The binder covers a patch of strands and loops on the RlpA-like double-psi beta-barrel domain-containing protein from Pyricularia, a surface that mixes nonpolar and charged side chains with exposed backbone. All structures and binding effects described here are computed, and none is an experimental measurement.

Target sequence: MFERDKRLSVMTLAALATTALGSALPPRHTPPLSTRSTALHTGDITYFHPALGACGRTNGDDDLIGSLPQSFFDRYTPGGNPNLNSLCGTRVRVRRGDRHVDVEVVDRCVGCADGDIDISIGAFKHIADVGEGRVGGSWEQI

Starting minibinder, 64 residues: MIDEMSLEELRELYERFKEHPVVRPGDEAAAERLMAAIEEAETQQELAHLLRQLFQVSGLDYLQ

In silico complex, binder last:
């Protein structure tokens, strides 16, 4: 038979037992974390239908939000609580050709390769037709 | 929808997907990463989150 757990659709999905800091050494000595948004990430832009995200918030299709590749997102969650990830709530600019859309980071994208980004369907419509599904582009922190 | 399904129901949904996988051309690598993570998922929350992503890159919007 199967387990049922519908009550968990509420609340933070984040693990509760999280340390304030991650491991012994921060990944500090390469990019100053700062407000630098000079790194350009190039890859594929895709869309999704939002729900409860890794940052602990629930979003809908018309919200301008994004989901960053796990390889990048996880650098900022060394304590294991994704709700406390320092990327949560920050903004990124997603570009395709002469178009762009700015989105708020709310989620962690497991299906993404490095440099990809997955954005809400509402955000995607600013830079592509939905039927295109996956298009080339770039994104940067702003 | 997916968030309201039990862990067991989600696992059965995934097993049905595996019997007849539909993956859009170009999304195969994303689907492969998601399926690998799904095989390791242990909680309803993890599996629901991953299955939503899998169906999105498979072009299946029926569980949004």
């Amino acid at each position: 038979m199967f387990e049922r757990d519908k009550r968990l659709s509420v609340m933070t999905l984040a693990a509760l037992a999280t340390t304030a800091l991650g491991s012994a050494l921060p990944p500090r000595h390469t990019p100053p974390l700062s407000t630098r948004s000079t790194a350009l990430h190039t890859g594929d832009i895709t869309y999704f239908h939002p729900a409860l995200g890794a940052c602990g918030r629930t979003n809908g299709d018309d919200d301008l939000i994004g989901s960053l590749p796990q390889s990048f997102f996880d650098r900022y969650t060394p304590g294991g609580n994704p709700n406390l990830n320092s990327l949560c709530g920050t903004r990124v600019r997603v570009r395709r050709g002469d178009r762009h859309v700015d989105v708020e980071v709310v989620d962690r994208c497991v299906g993404c390769a490095d440099g990809d980004i997955d954005i809400s369907i509402g955000a995607f419509k600013h830079i592509a037709d939905v039927g295109e599904g996956r298009v080339g582009g770039s994104w940067e922190q702003i | 929808m997916i968030d309201e399904m039990s862990l067991e129901e989600l696992r059965e949904l995934y097993e049905r997907f595996k019997e007849h996988p539909v993956v859009r051309p170009g999304d195969e690598a994303a689907a492969e990463r998601l399926m690998a993570a799904i095989e390791e998922a242990e909680t309803q929350q993890e599996l629901a989150h991953l299955l939503r992503q899998l169906f999105q890159v498979s072009g299946l919007d029926y569980l949004q």

Initially, helix 2 of the binder lies against target Val110 to Ala113, and helix 3 reaches target Phe48, Ala51, Asp107, Arg108 and Val110. Binder loops meet target Arg134 and His49. Each variant is compared with the reference, the best design up to that point.

The first variant combines D3Q, Q56N and D61E. Binder Asp3 has no stable contact, Gln56 in helix 3 rests on target Phe48, and binder Asp61 grazes target His49. This variant is predicted to stick better than the starting design and becomes the reference. The pose shifts: Asn56 keeps the contact with target Phe48, and binder Gln3 skims target Ala51 and Leu52. Binder Glu61 settles against target His49, perhaps through its longer reach, although no mutation can be credited alone.

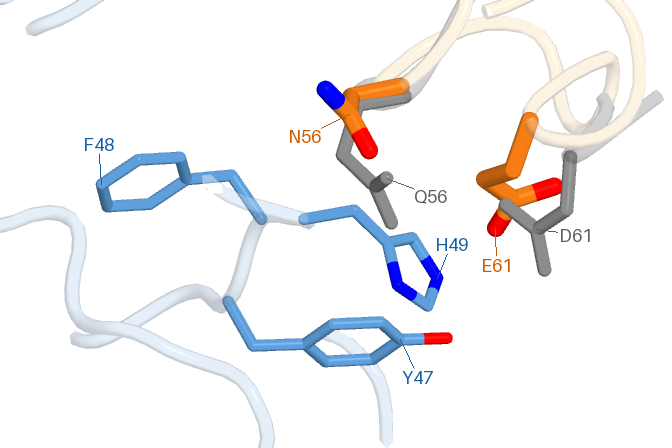
Q56N and D61E near target Tyr47, Phe48 and His49, with old side chains gray, new ones orange and target residues blue. Throughout, dashed lines are the polar contacts of just the one model drawn; the description keeps to bonds found in a majority of the models.

P21L changes a loop residue with no lasting contact, while H49Q replaces the helix 3 histidine that hydrogen-bonds to target Asp107. Were the binder to take on both, the predicted result would be a loss of binding, so neither is kept. Binder Gln49 only brushes target Gly53, suggesting that in this variant nothing replaces the lost bond.

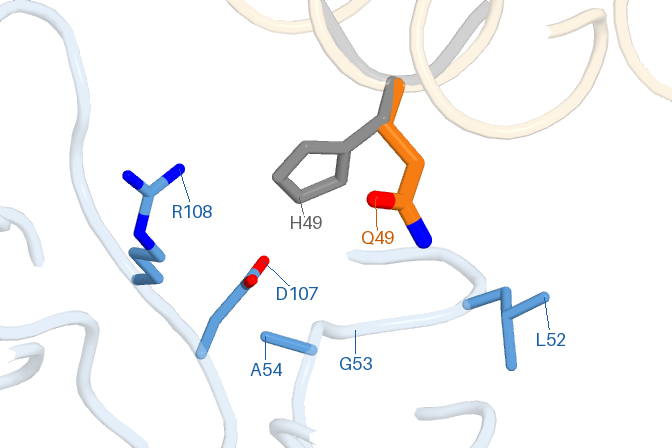
H49Q with target Leu52, Gly53, Asp107 and Arg108.

D27G, N56K and E61D alter the binder's salt bridge to target Arg134 and its packing against target Phe48 and His49, respectively. Binding is expected to fall sharply relative to the reference. No reliable pose emerges, so contacts cannot show which mutation is responsible.

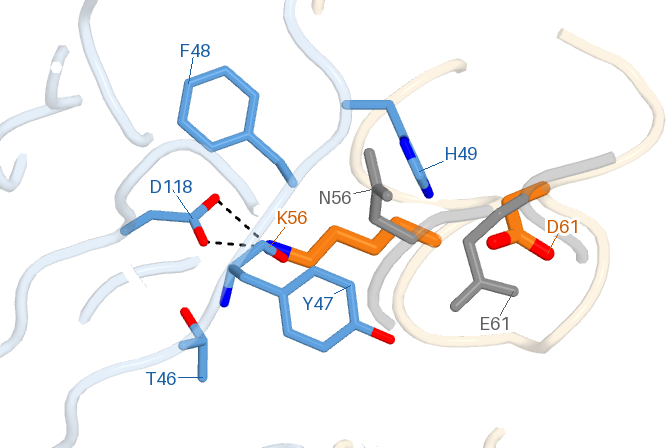
N56K and E61D with target Tyr47, Phe48, His49 and Asp118.

The next variant carries H20L, D27Q and H49Q. Binder His20 has no regular partner, whereas binder Asp27 and His49 engage target Arg134 and Asp107, respectively. The variant is predicted to stick far better than the reference, and all three mutations are carried forward. Binder Gln27 holds target Arg134 by a hydrogen bond, while binder Gln49 bonds to the backbone of target Leu52 and lies against Gly53. Elsewhere, binder Gln53 gains packing with target Val110 and binder Gln64 bonds to the backbone of target His49, though binder Arg52 loosens from target Ala51. Neutral amides may suit this exposed backbone, but H49Q fares worse alongside P21L, so its value seems to depend on context.

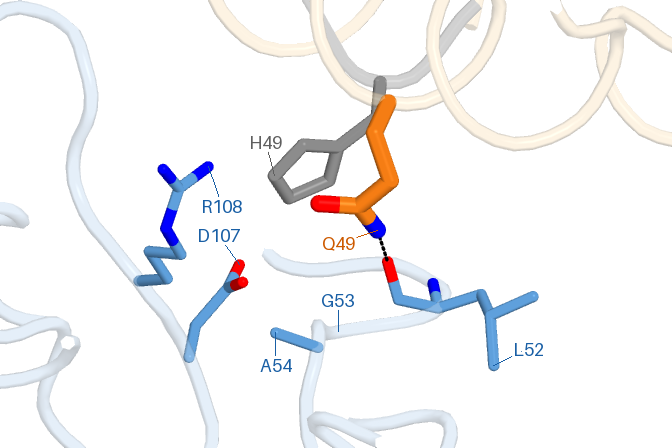
H49Q beside target Leu52, Gly53, Ala54 and Asp107.

L50A trims a helix 3 leucine resting on target Val110, and Y62Q changes a loop residue without a steady contact. Adopting them would leave predicted binding about the same, and the reference stands. Binder Ala50 hardly reaches target Val110. Binder Gln49 trades its bond to target Leu52 for one to Arg108 and moves against Val110, which may compensate.

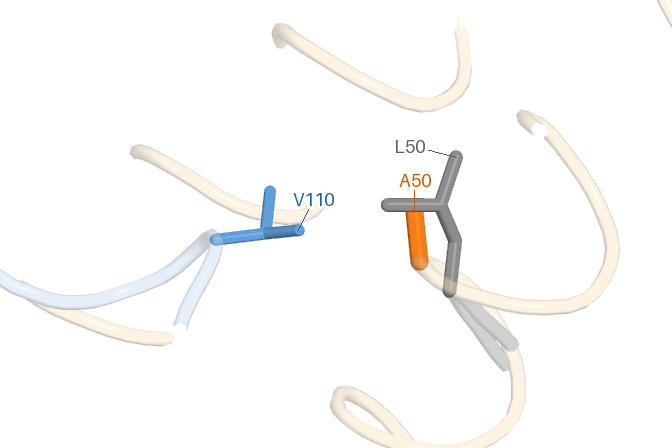
L50A with target Val110.

R33L, L34F and A37F all fall in helix 2. Binder Arg33 bonds to the backbone of target Gly111 and covers Gly111 to Ala113, binder Leu34 sits on target Val110 and Gly111, and binder Ala37 just reaches that valine. Binding is expected to decrease greatly. The complex cannot be modelled with confidence; the lost hydrogen bond and crowding by the aromatic rings are both plausible causes.

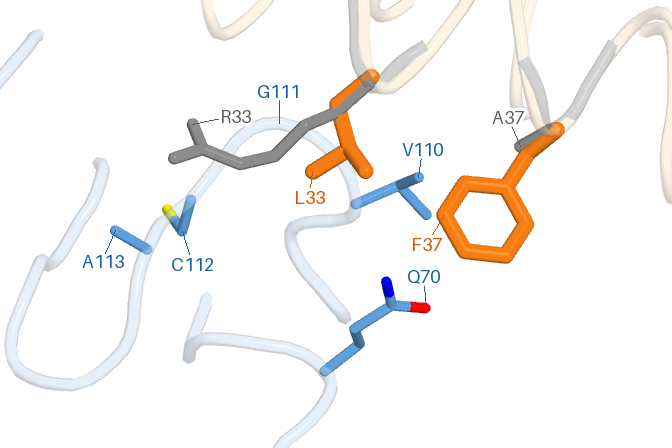
R33L and A37F laid onto the reference pose, with target Gln70 and Val110 to Ala113.

Q3E and E61D change binder loop residues that lie against target Leu52 and His49, respectively. The binder bearing them is predicted to stick far worse and has no dependable pose. A charge beside leucine or a shorter reach to histidine could be responsible, though the starting design docks with aspartate at both positions.

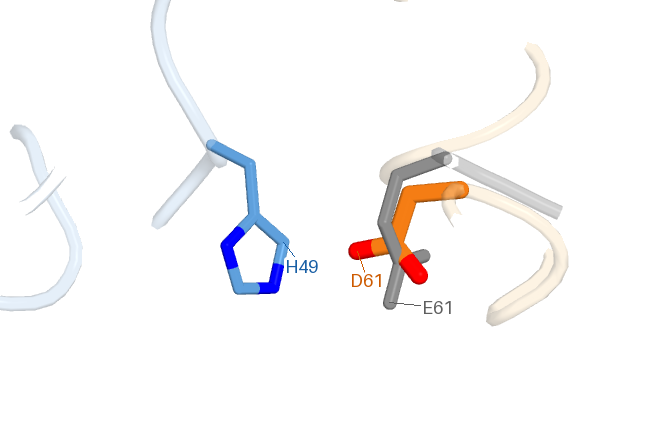
E61D with target His49.

G26E, R52L and Q53E come next. The backbone of binder Gly26 bonds to target Arg134, binder Arg52 skims target Ala51 and Leu52, and binder Gln53 bonds to the backbone of target Arg108 and Val110 while packing against the latter. Together the mutations would bring a large predicted loss of binding, with no trustworthy pose. Glutamate lacks the donor group of glutamine and the backbone freedom of glycine, and either could matter.

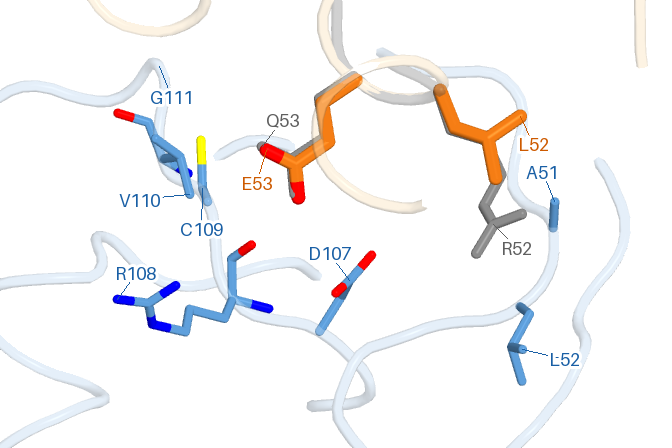
Q53E and R52L laid onto the reference pose, with target Ala51, Leu52 and Asp107 to Gly111.

M1S, at the binder's N-terminus, and F17Y, in helix 1, replace residues with no persistent target contact. Binding is expected to increase, and this variant becomes the reference. Neither new residue engages the target, but binder Arg52 gains a hydrogen bond to the backbone of target Leu52 and a salt bridge with target Asp107. The benefit appears indirect, and the contacts do not reveal how it arises.

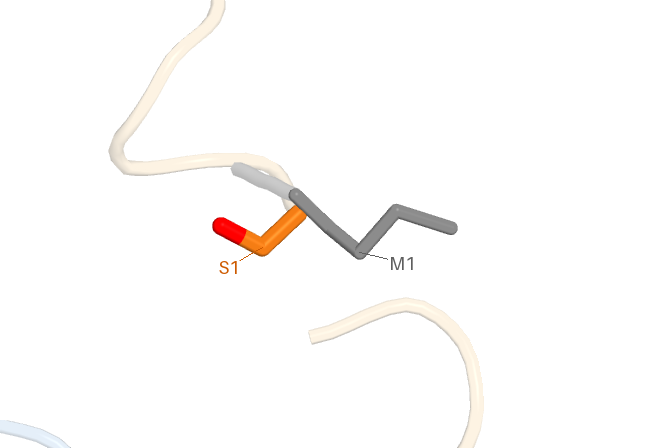
M1S, with no target residue near enough to be drawn.

R24L and Q27N lie in a binder loop, where Arg24 grazes target Tyr47 and binder Gln27 bonds to target Arg134. This variant is predicted to hold the target far less well than the reference. Binder Asn27 keeps the bond and Leu24 makes no stable contact. The pose shifts, bringing binder Arg52 onto target Ala51 while binder Gln53 and Gln64 lose their packing. The shorter amide may pull the binder out of register, though removing the arginine could also contribute.

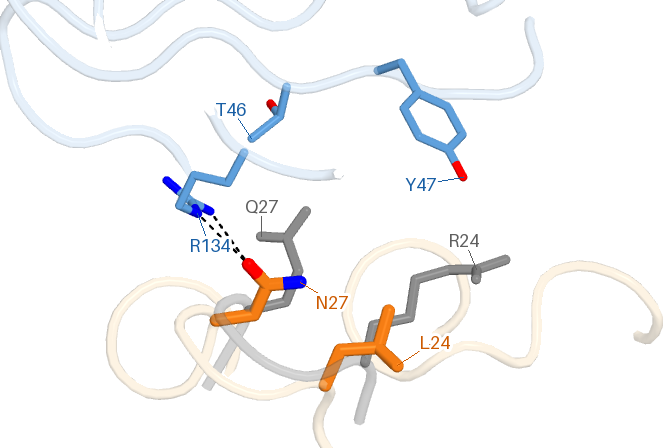
Q27N and R24L with target Thr46, Tyr47 and Arg134.

Q27D, Q49H and N56Q restore starting residues. In the reference, these positions bond to target Arg134, the Leu52 backbone and the His49 backbone, respectively, and binder Asn56 also rests on target Phe48. Reverting them would cause a large loss of predicted binding. Binder Asp27 and His49 recover their original partners, and Gln56 keeps the contacts of Asn56. However, binder Arg52 loses its salt bridge, Gln53 its packing and Gln64 its backbone bond. One possibility is that binder His49 competes with Arg52 for target Asp107.

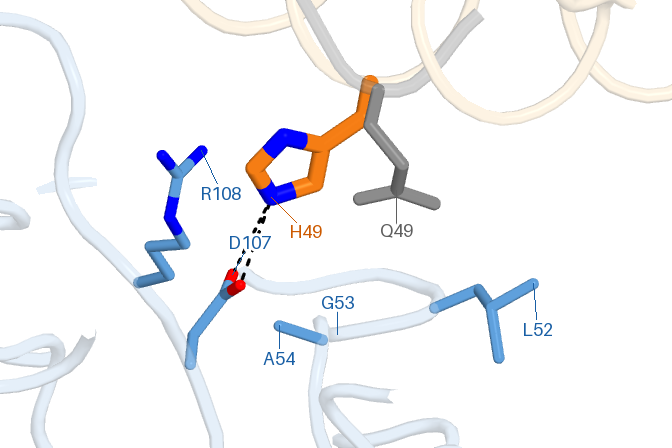
Q49H with target Leu52, Gly53, Asp107 and Arg108.

Q49R, L50V and Q53N change helix 3 residues that between them hold the backbone of target Leu52, Arg108 and Val110 and pack against that valine. Binding is expected to drop steeply. The binder takes a different pose, in which Arg49 forms salt bridges with target Asp107 and Asp118, bonds to Ser67 and lies on Phe48. Binder Val50 has no steady contact, and Asn53 moves to target Thr46. The new charge pairs apparently cannot replace the grip around target Val110.

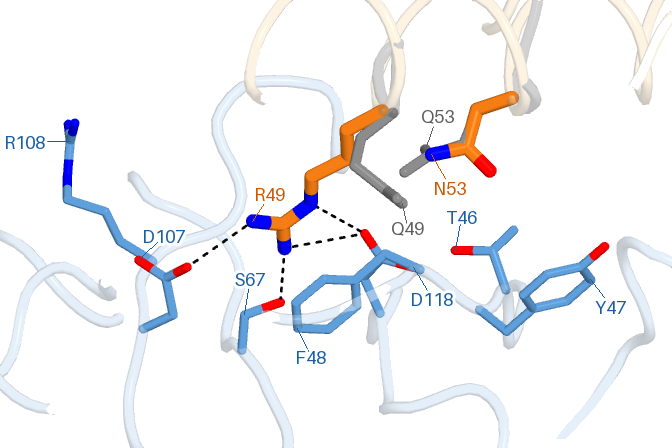
Q49R and Q53N, with the old binder laid onto the new pose, near target Thr46, Phe48, Ser67, Asp107 and Asp118.

R24E, Q49M and Q64K affect, in turn, a light touch on target Tyr47, a bond to the backbone of target Leu52, and the binder's C-terminal hold on target His49 and Ala51. The resulting binder is predicted to stick far worse and cannot be placed reliably. Losing amides that bond to target backbone is a possible cause, as are the altered charges.

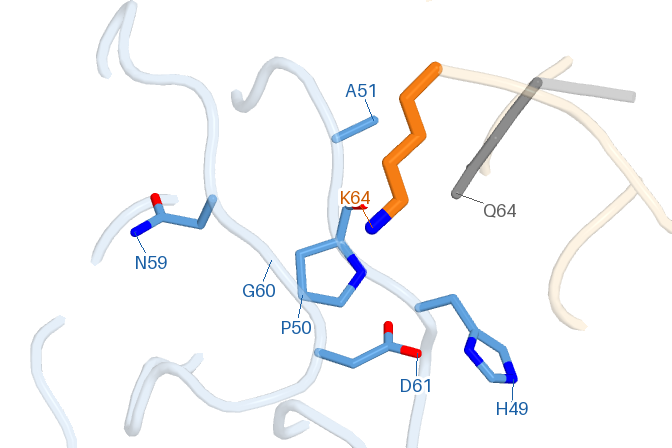
Q64K laid onto the reference pose, with target His49, Pro50 and Ala51.

Q3A, E61L and Q64E alter the binder's ends, where Gln3 meets target Leu52, binder Glu61 meets target His49, and binder Gln64 holds target His49 and Ala51. Taking them on would greatly weaken predicted binding. In a shifted pose, binder Ala3 and Glu64 disengage, and Leu61 only brushes target Phe2 and His49. Binder Arg24 gains a bond to target Tyr47, but binder Gln49 and Arg52 lose their polar contacts, suggesting that the ends help to seat helix 3.

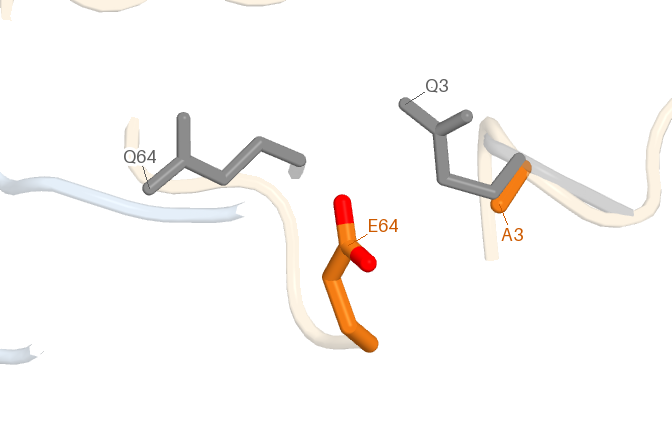
Q64E and Q3A, with the old binder laid onto the new pose and no target residue near enough to be drawn.

G26Y replaces the loop glycine whose backbone bonds to target Arg134, and N56L the asparagine that engages target Phe48 and the His49 backbone. Binding is expected to decline greatly, and no pose is well defined. Leucine's side chain cannot hydrogen-bond and tyrosine may distort the loop, but these explanations cannot be separated.

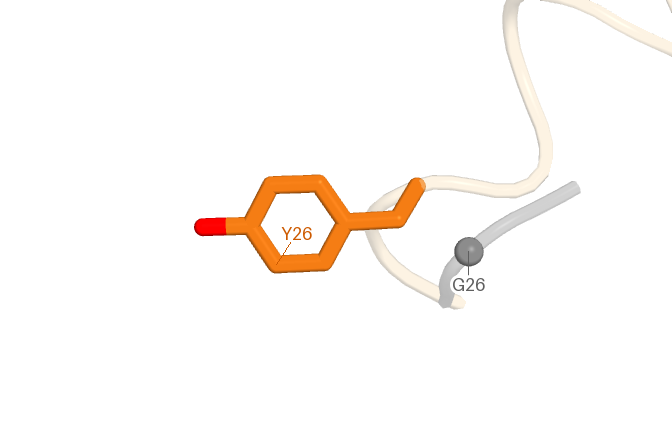
G26Y laid onto the reference pose, with no target residue near enough to be drawn.

R33P, A37L and R52V change the binder arginine covering target Gly111 to Ala113, the alanine near target Val110, and the arginine linking target Leu52 and Asp107. This binder is predicted to stick far worse, with no credible pose. Proline probably disturbs helix 2, and neither it nor valine can supply arginine's polar contacts.

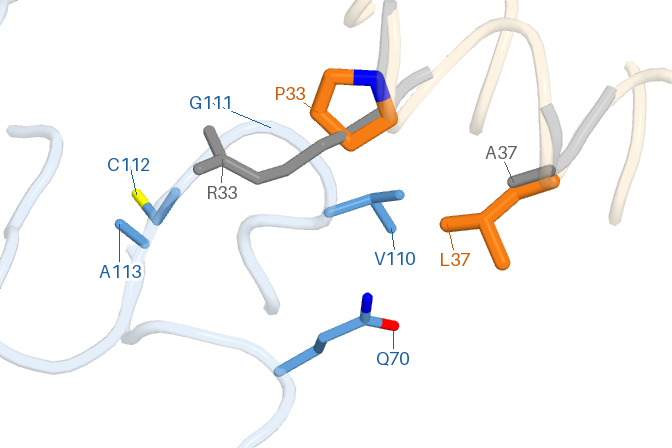
R33P and A37L laid onto the reference pose, with target Gln70 and Val110 to Ala113.

The best design is the reference established by M1S and F17Y, which also carries D3Q, H20L, D27Q, H49Q, Q56N and D61E. It is predicted to bind far better than the starting design, and its interface is modelled with confidence.

Final sequence: SIQEMSLEELRELYERYKELPVVRPGQEAAAERLMAAIEEAETQQELAQLLRQLFNVSGLEYLQ

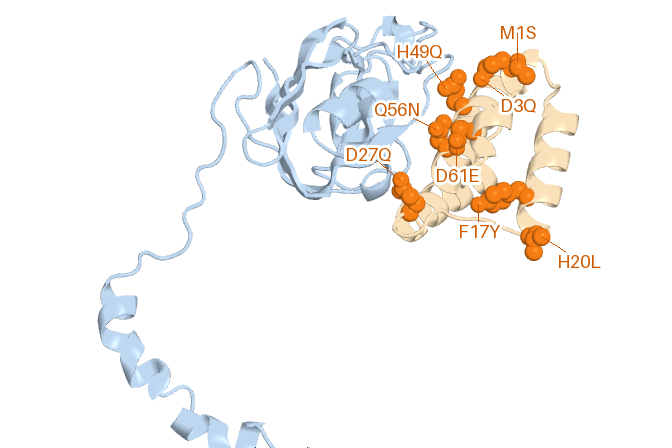
The final complex, with the target pale blue, the binder pale orange and side chains that differ from the start as orange spheres.

The predictions favor a binder that hydrogen-bonds to this target's exposed backbone while packing around target Val110, Gly111 and Phe48. In helix 3, that means amides at binder positions 49, 53 and 56, with Arg52 free to reach target Asp107. In helix 2, they favor Arg33 and Leu34 beside the small Ala30 and Ala37. Binder Gly26 and Gln27 suit target Arg134, while binder Gln3, Glu61 and Gln64 cover the target loop from His49 to Leu52. Binder position 50 tolerates alanine, at least alongside Y62Q.

Because mutations come in groups, the cautions apply to combinations. The predictions disfavor those that put bulky residues or proline on the contact face of helix 2, replace binder Gly26, or exchange the interface amides for charged residues, even where a new salt bridge forms.